# Editing a minibinder against a DUF309 protein

The binder covers a mostly helical surface of a DUF309 domain-containing protein from the Terrabacteria group. Glutamates line one part of this surface and lysines and arginines another, with aromatic, aliphatic and polar side chains among them.

Target sequence: MKKAAPRRTARCDDAPPAELLHGIEEFNRQEFFEQHETLEGIWMHEPDAVRYLYQGILQIGVGFYHWRRGNWRGAVAKLGHGLGKLEAYRPICMTIDIERLITETTALLEELQYRGPTDLPAFPPPGLPRVHRITKST

Starting binder, 87 residues: MSNKELRELLRELYFGIDDNVRSLEEVEEVRAFVKELKEEVKEELKELKKEGKESNKKRIEVLNFADEYLDDHNEDLDDVSKFLRSQ

In silico complex, binder last:
């Protein structure tokens, strides 16, 4: 069966694997190629549909990689595809604030589409997202 | 082709080759390459599944990953094609 698609599963209630946290740290340091390498590894080896959580975050990072390189088409395509995958995992999966990542990334994607390919804003734009975790303490 | 070589080729699609896709002709050239690579991947998957060897598990995993990666890249090519046609 090769028709797996993004969907929420019980794995969203799990603690994040260490490699996911590492890829998020790389993302948050704007090391977008490196986060691709880290998240690709866990994406490849994950049989559960939660694998598309990893790919979704990975694709958003690749979108920002392209933005930084001046590639408007690559940025728009990858941000859009990553957002599409993350939709199934809102609002929270593996302690990650998916709702926030989607909201902040969508605002930037809309800005890119409004400005068009000849008016690509400088990187990093205001409001560049970080991947946040929701940890309940009180 | 080794697992390492295949993964490097996939990265060239994601990070390198897409930077140069600026015309419908270039889109179709990349699409043809992706199609050929997917056919090679699917043929090898069929052969390995018929063998049923446990030693093939990692190769099968990488090939399934490659097939999925290539499908995702075709979506990028579709989006680029739509943009180019709208100009």
């Amino acid at each position: 069966m090769k028709k797996a698609a993004p969907r929420r599963t019980a794995r969203c209630d799990d603690a994040p694997p260490a490699e996911l946290l590492h890829g998020i740290e790389e993302f948050n340091r704007q090391e977008f190629f490196e986060q691709h390498e880290t998240l690709e590894g866990i994406w490849m080896h994950e049989p559960d549909a939660v694998r598309y959580l990893y790919q979704g975050i990975l694709q958003i990072g690749v979108g920002f990689y392209h933005w930084r390189r001046g590639n408007w088409r690559g940025a728009v395509a990858k941000l859009g595809h990553g957002l599409g995958k993350l939709e199934a995992y809102r609002p929270i999966c593996m302690t990650i604030d998916i709702e926030r990542l989607i909201t902040e990334t969508t605002a930037l994607l809309e800005e890119l589409q409004y400005r068009g390919p000849t008016d690509l804003p400088a990187f990093p734009p205001p409001g560049l997202p970080r991947v946040h975790r929701i940890t309940k303490s009180t | 082709m080794s697992n390492k070589e295949l993964r490097e080729l996939l990265r060239e699609l994601y990070f390198g080759i897409d930077d140069n896709v600026r015309s419908l002709e270039e889109v179709e050239e990349v699409r043809a390459f992706v199609k050929e690579l997917k056919e090679e991947v699917k043929e090898e998957l069929k052969e390995l599944k018929k063998e049923g060897k446990e030693s093939n598990k990692k190769r099968i995993e990488v090939l399934n990953f490659a097939d999925e990666y290539l499908d995702d890249h075709n979506e990028d090519l579709d989006d680029v094609s739509k943009f180019l046609r709208s100009q």

The binder meets this surface mainly through helix 1, which carries Tyr14 and Phe15, and helix 3, which mixes aromatic and acidic residues. Each variant is made from the best design so far, called the working design, and compared with it. All structures are modeled, and every binding outcome is predicted from them rather than measured.

## 1. Y14W, F15V, Y69M and E75Y

Together these edits give a predicted loss. On helix 1, Trp14 still lies against the target but lacks tyrosine's hydrogen bonds to target Gln59, His66 and Lys78. Val15 only skims the patch of target Phe33, His36, Val62 and Tyr65 that phenylalanine covers. On helix 3, Met69 gives up a hydrogen bond to target His36, and Tyr75 finds no lasting partner. Lost packing and hydrogen bonds may both contribute.

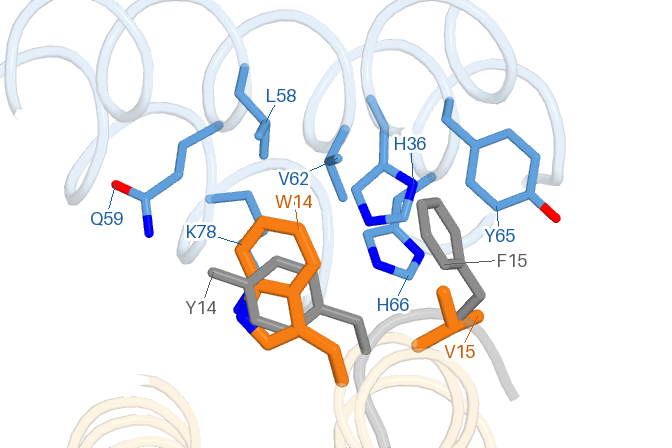
Y14W and F15V near target His36, Gln59, Val62 and Tyr65, with old side chains gray, new ones orange and target residues blue. These views use one predicted model apiece and draw its polar contacts as dashes; the text follows the consensus of the predictions, so the two can differ.

## 2. E61Q

Predicted binding is essentially unchanged. On helix 3, glutamine keeps glutamate's hydrogen bond to target His45, though it loses contact with target Met44. The negative charge appears dispensable, and the starting binder remains the working design.

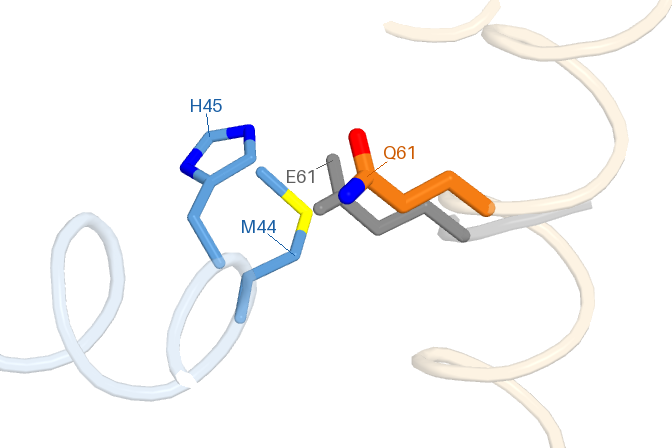
E61Q beside target Met44 and His45.

## 3. R22E

This charge reversal leaves the prediction level and is not kept. The binder's loop residue Arg22 sits near target Arg73, which is also positive. Glutamate removes that pairing but hardly reaches the arginine, so it may gain little attraction.

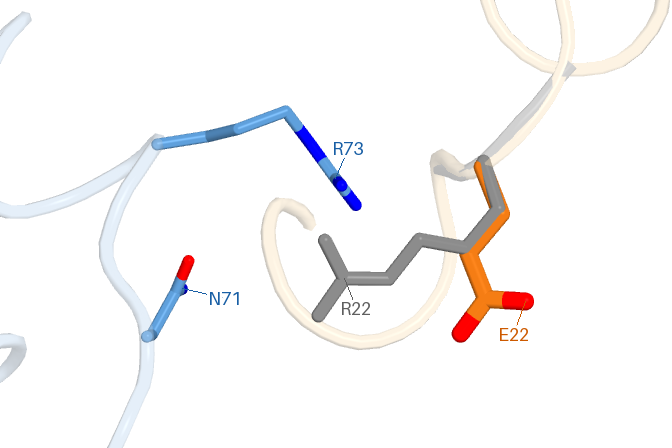
R22E near target Asn71 and Arg73.

## 4. Y14I, F15L, E68R and D76E

The result is a large predicted loss. This variant cannot be placed reliably on the target, so only the old contacts offer clues. Helix 1 loses its aromatic rings, while on helix 3 a positive charge replaces the acid paired with target Arg51, and the acid paired with target Lys78 grows longer. No edit can be singled out.

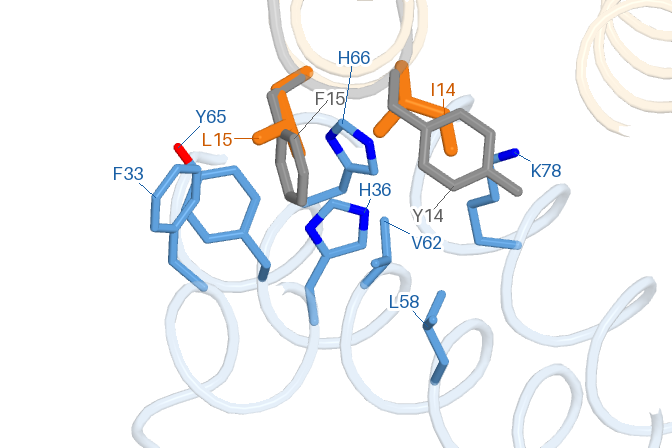
Y14I and F15L with target Phe33, His36, Val62 and Tyr65.

## 5. V30N

A large predicted gain makes this the working design. Position 30 lies on helix 2, where neither valine nor asparagine holds a contact with the target. Elsewhere, binder Asp18 gains a hydrogen bond to target Asn71 and packing against target Arg73. Binder Arg22 no longer sits close to that arginine, and binder Tyr14 loses hydrogen bonds. The effect seems indirect, perhaps through a shift in how the helices sit.

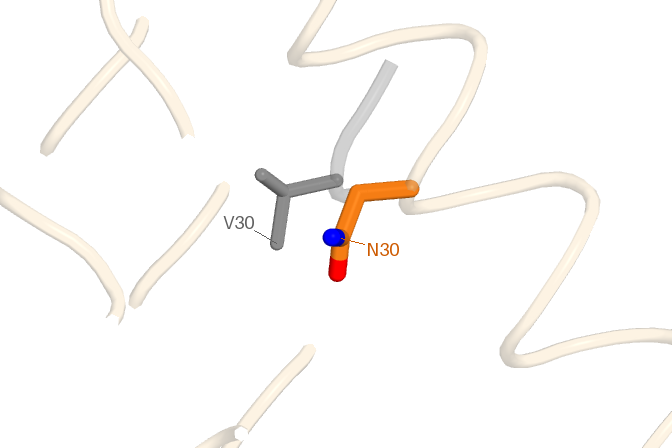
V30N, with no target residue near enough to draw.

## 6. S23T

Adding this methyl group brings a large predicted loss. Neither serine nor threonine at this loop position engages the target steadily, and binder Val21 even gains a backbone hydrogen bond to target Arg73. The contacts do not explain the result.

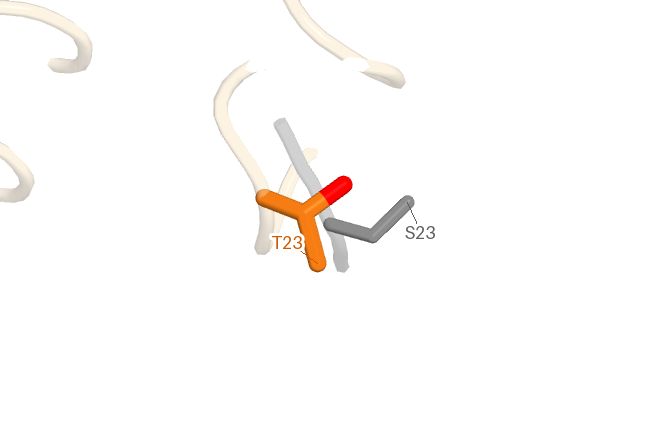
S23T, with no target residue within drawing range.

## 7. R7K, F15I, D18E and D79F

The combination produces a large predicted loss. On helix 1, Lys7 lacks arginine's salt bridge to target Glu40, and Ile15 no longer reaches target His36 or Val62. Binder Glu18 trades target Asn71 and Arg73 for a salt bridge to target Lys78. On helix 3, Phe79 settles against target Val76 and Ala77, which apparently cannot offset the other changes.

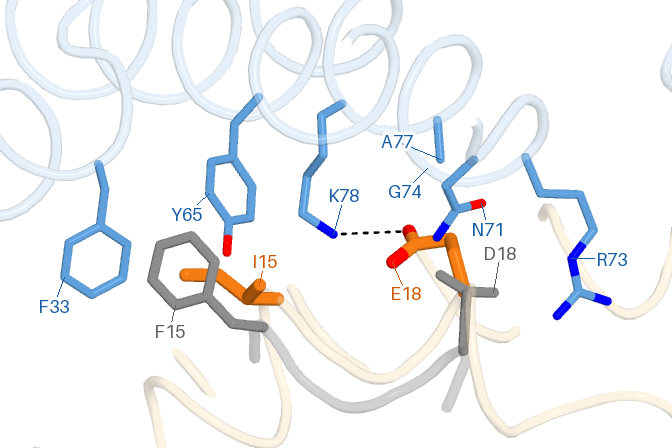
F15I and D18E among target Phe33, Tyr65, Asn71, Arg73 and Lys78.

## 8. D76A

Here the predicted loss is large. Asp76 on helix 3 forms a salt bridge with target Lys78, whereas alanine only grazes that region. Contacts also shift elsewhere, but the missing charge pair is the likeliest cause.

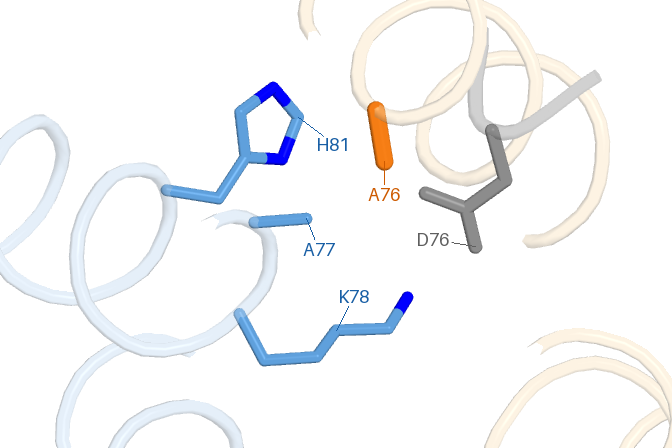
D76A beside target Ala77, Lys78 and His81.

## 9. D18V, D19E, E61Q and D72M

These edits yield a predicted gain, and all join the working design. On helix 1, Val18 gives up aspartate's salt bridge to target Arg73. It instead nestles against target His66, Gly74 and Lys78, with backbone hydrogen bonds to target Asn71 and Arg73. Binder Glu19 preserves the salt bridge to target Arg69.

On helix 3, Gln61 loosens its contact with target His45, and Met72 exchanges a hydrogen bond to target Gln55 for packing against target Trp43. Added nonpolar contact may explain the gain, though the credit belongs to the whole set.

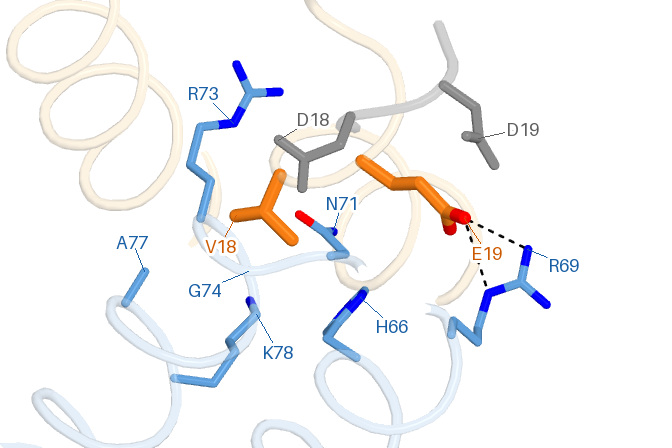
D18V and D19E near target His66, Arg69, Asn71, Arg73 and Lys78.

## 10. E75K

Reversing this charge leads to a predicted loss. Glu75 on helix 3 only brushes target His81, and lysine has no steady partner. Binder Tyr14 and Val18 also lose contacts with target Lys78. A positive charge may be unwelcome beside this basic stretch of the target.

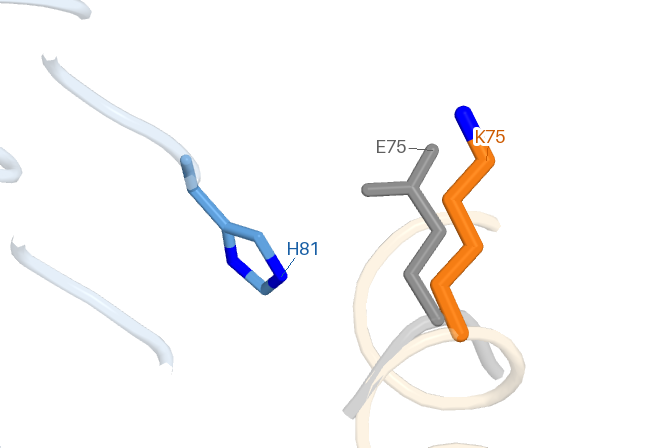
E75K near target His81.

## 11. E68D

The shorter acid earns a predicted gain and is carried forward. On helix 3, Asp68 keeps the salt bridge to target Arg51 and hydrogen bonds to target Trp43 and Gln55 instead of Tyr52. Binder Met72 gains packing against target Gln55 and Gln59, although binder Arg7 loses its salt bridge to target Glu40. Aspartate may let the helix sit more snugly while retaining the charge pair.

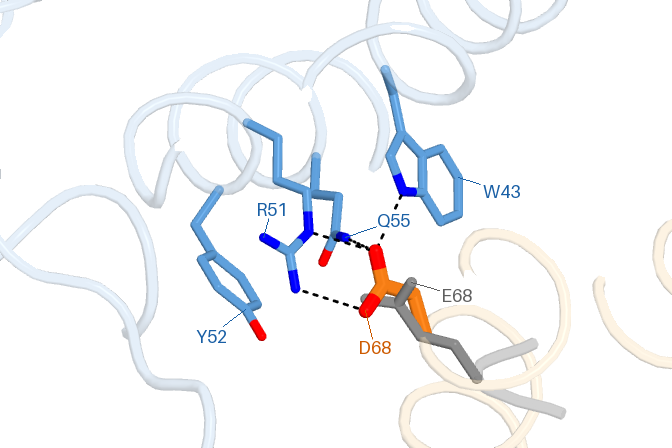
E68D among target Trp43, Arg51, Tyr52 and Gln55.

## 12. Y14Q

A large predicted loss follows. Tyr14 on helix 1 rests against target Leu58, Val62 and Lys78 and hydrogen bonds to target Gln59. Glutamine makes hydrogen bonds to target His36 and Lys78 but supplies none of that packing. Polar contacts alone seem unable to replace the ring.

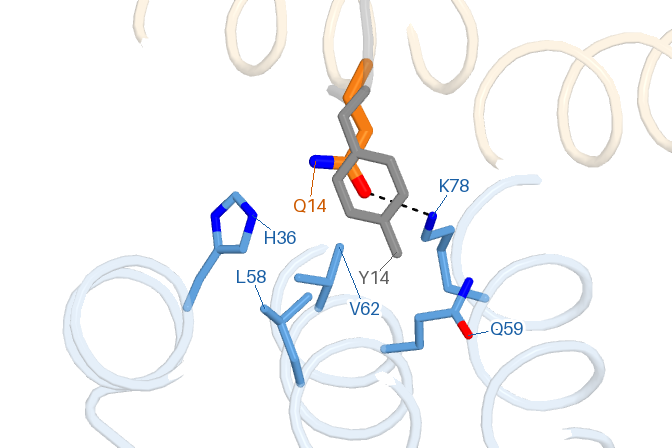
Y14Q with target His36, Leu58, Gln59, Val62 and Lys78.

## 13. E19W

This variant shows a predicted loss. On helix 1, tryptophan leans on target Arg69 and Asn71 but cannot form the salt bridge that both aspartate and glutamate make with that arginine. Charge probably matters more than bulk here.

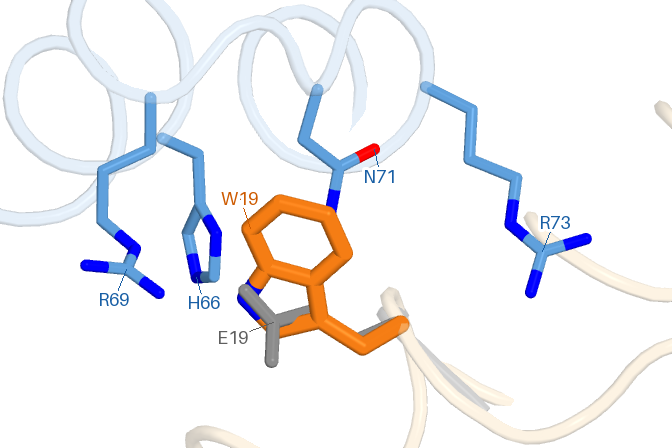
E19W near target His66, Arg69 and Asn71.

## 14. Q61Y

Tyrosine comes out as a predicted loss. Its ring, on helix 3, touches target His45 without the hydrogen bond that glutamine or glutamate can make. Binder Asp68 also loses its bond to target Gln55, and either change could contribute.

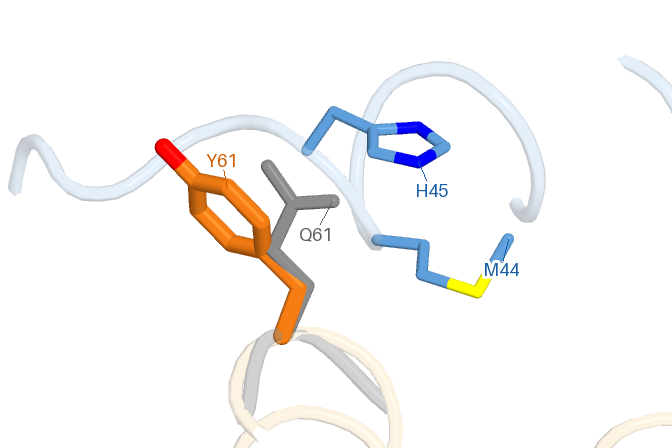
Q61Y beside target Met44 and His45.

## 15. V18M

The longer side chain gives a predicted loss. Met18 on helix 1 keeps valine's contacts and also reaches target Ala77. However, binder Tyr14 loses hydrogen bonds to target Gln59 and Lys78, as does binder Asp68 to target Gln55. Extra bulk may improve local contact while disturbing the wider fit.

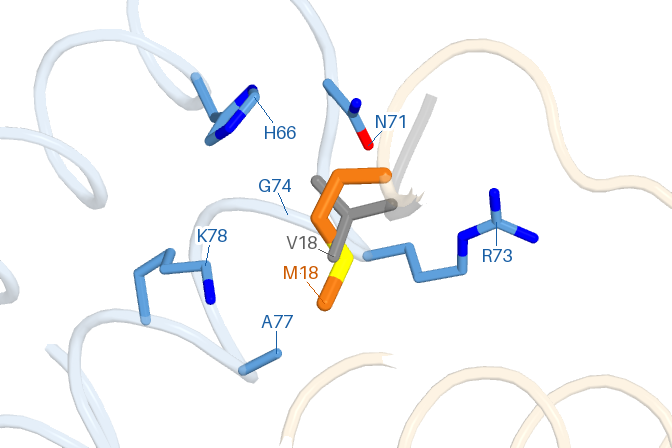
V18M among target His66, Gly74, Ala77 and Lys78.

## 16. D68W

The edit causes a large predicted loss. On helix 3, tryptophan lies against target Lys3, Trp43 and Arg51. It forfeits aspartate's salt bridge to target Arg51 and hydrogen bonds to target Trp43 and Gln55, suggesting that this site prefers a compact acid.

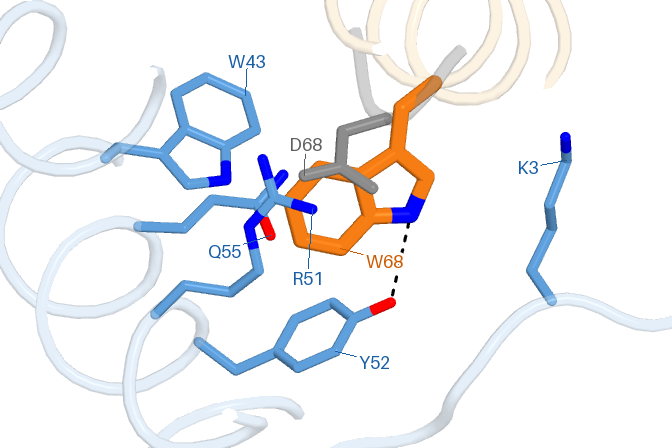
D68W near target Lys3, Trp43, Arg51 and Gln55.

## The final design

Variant 11 is the best overall, with a large predicted gain over the start and a confidently modeled interface. It carries D18V, D19E, V30N, E61Q, E68D and D72M.

Final sequence: MSNKELRELLRELYFGIVENVRSLEEVEENRAFVKELKEEVKEELKELKKEGKESNKKRIQVLNFADDYLDMHNEDLDDVSKFLRSQ

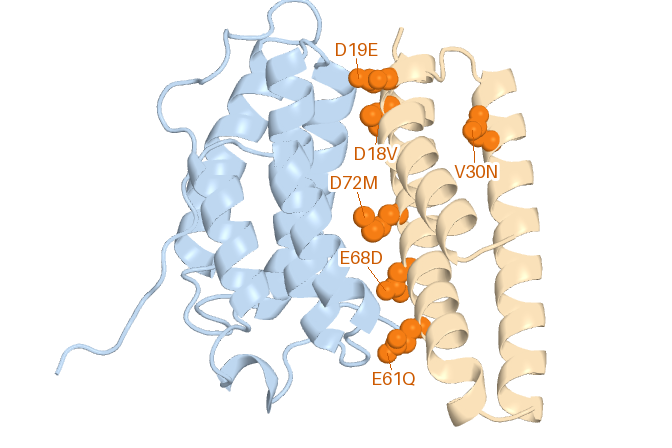
The whole final complex, with the target pale blue, the binder pale orange and side chains that differ from the start as orange spheres.

## What this target wants from a binder

On helix 1, the predictions favor Tyr14, which combines ring packing with a hydrogen bond to target Gln59. They also favor compact Val18 near target Gly74 and an acid at binder position 19 facing target Arg69. Binder Phe15 appears to suit the patch around target Phe33, though it is never edited alone.

On helix 3, they favor Asp68 facing target Arg51, Asp76 facing target Lys78, and a hydrogen-bonding side chain at position 61 for target His45. Binder Phe65, Tyr69 and Met72 gather around target Trp43. Binder Arg11 pairs with target Glu37 and Glu40, and binder Phe83 rests against target Trp72, though neither is tested. Away from the interface, binder Asn30 and Ser23 are favored for reasons the contacts leave unclear.

The predictions disfavor removing the ring at binder position 14 or the acids at 19, 68 and 76, placing lysine at 75, and adding bulk at 18 or 61.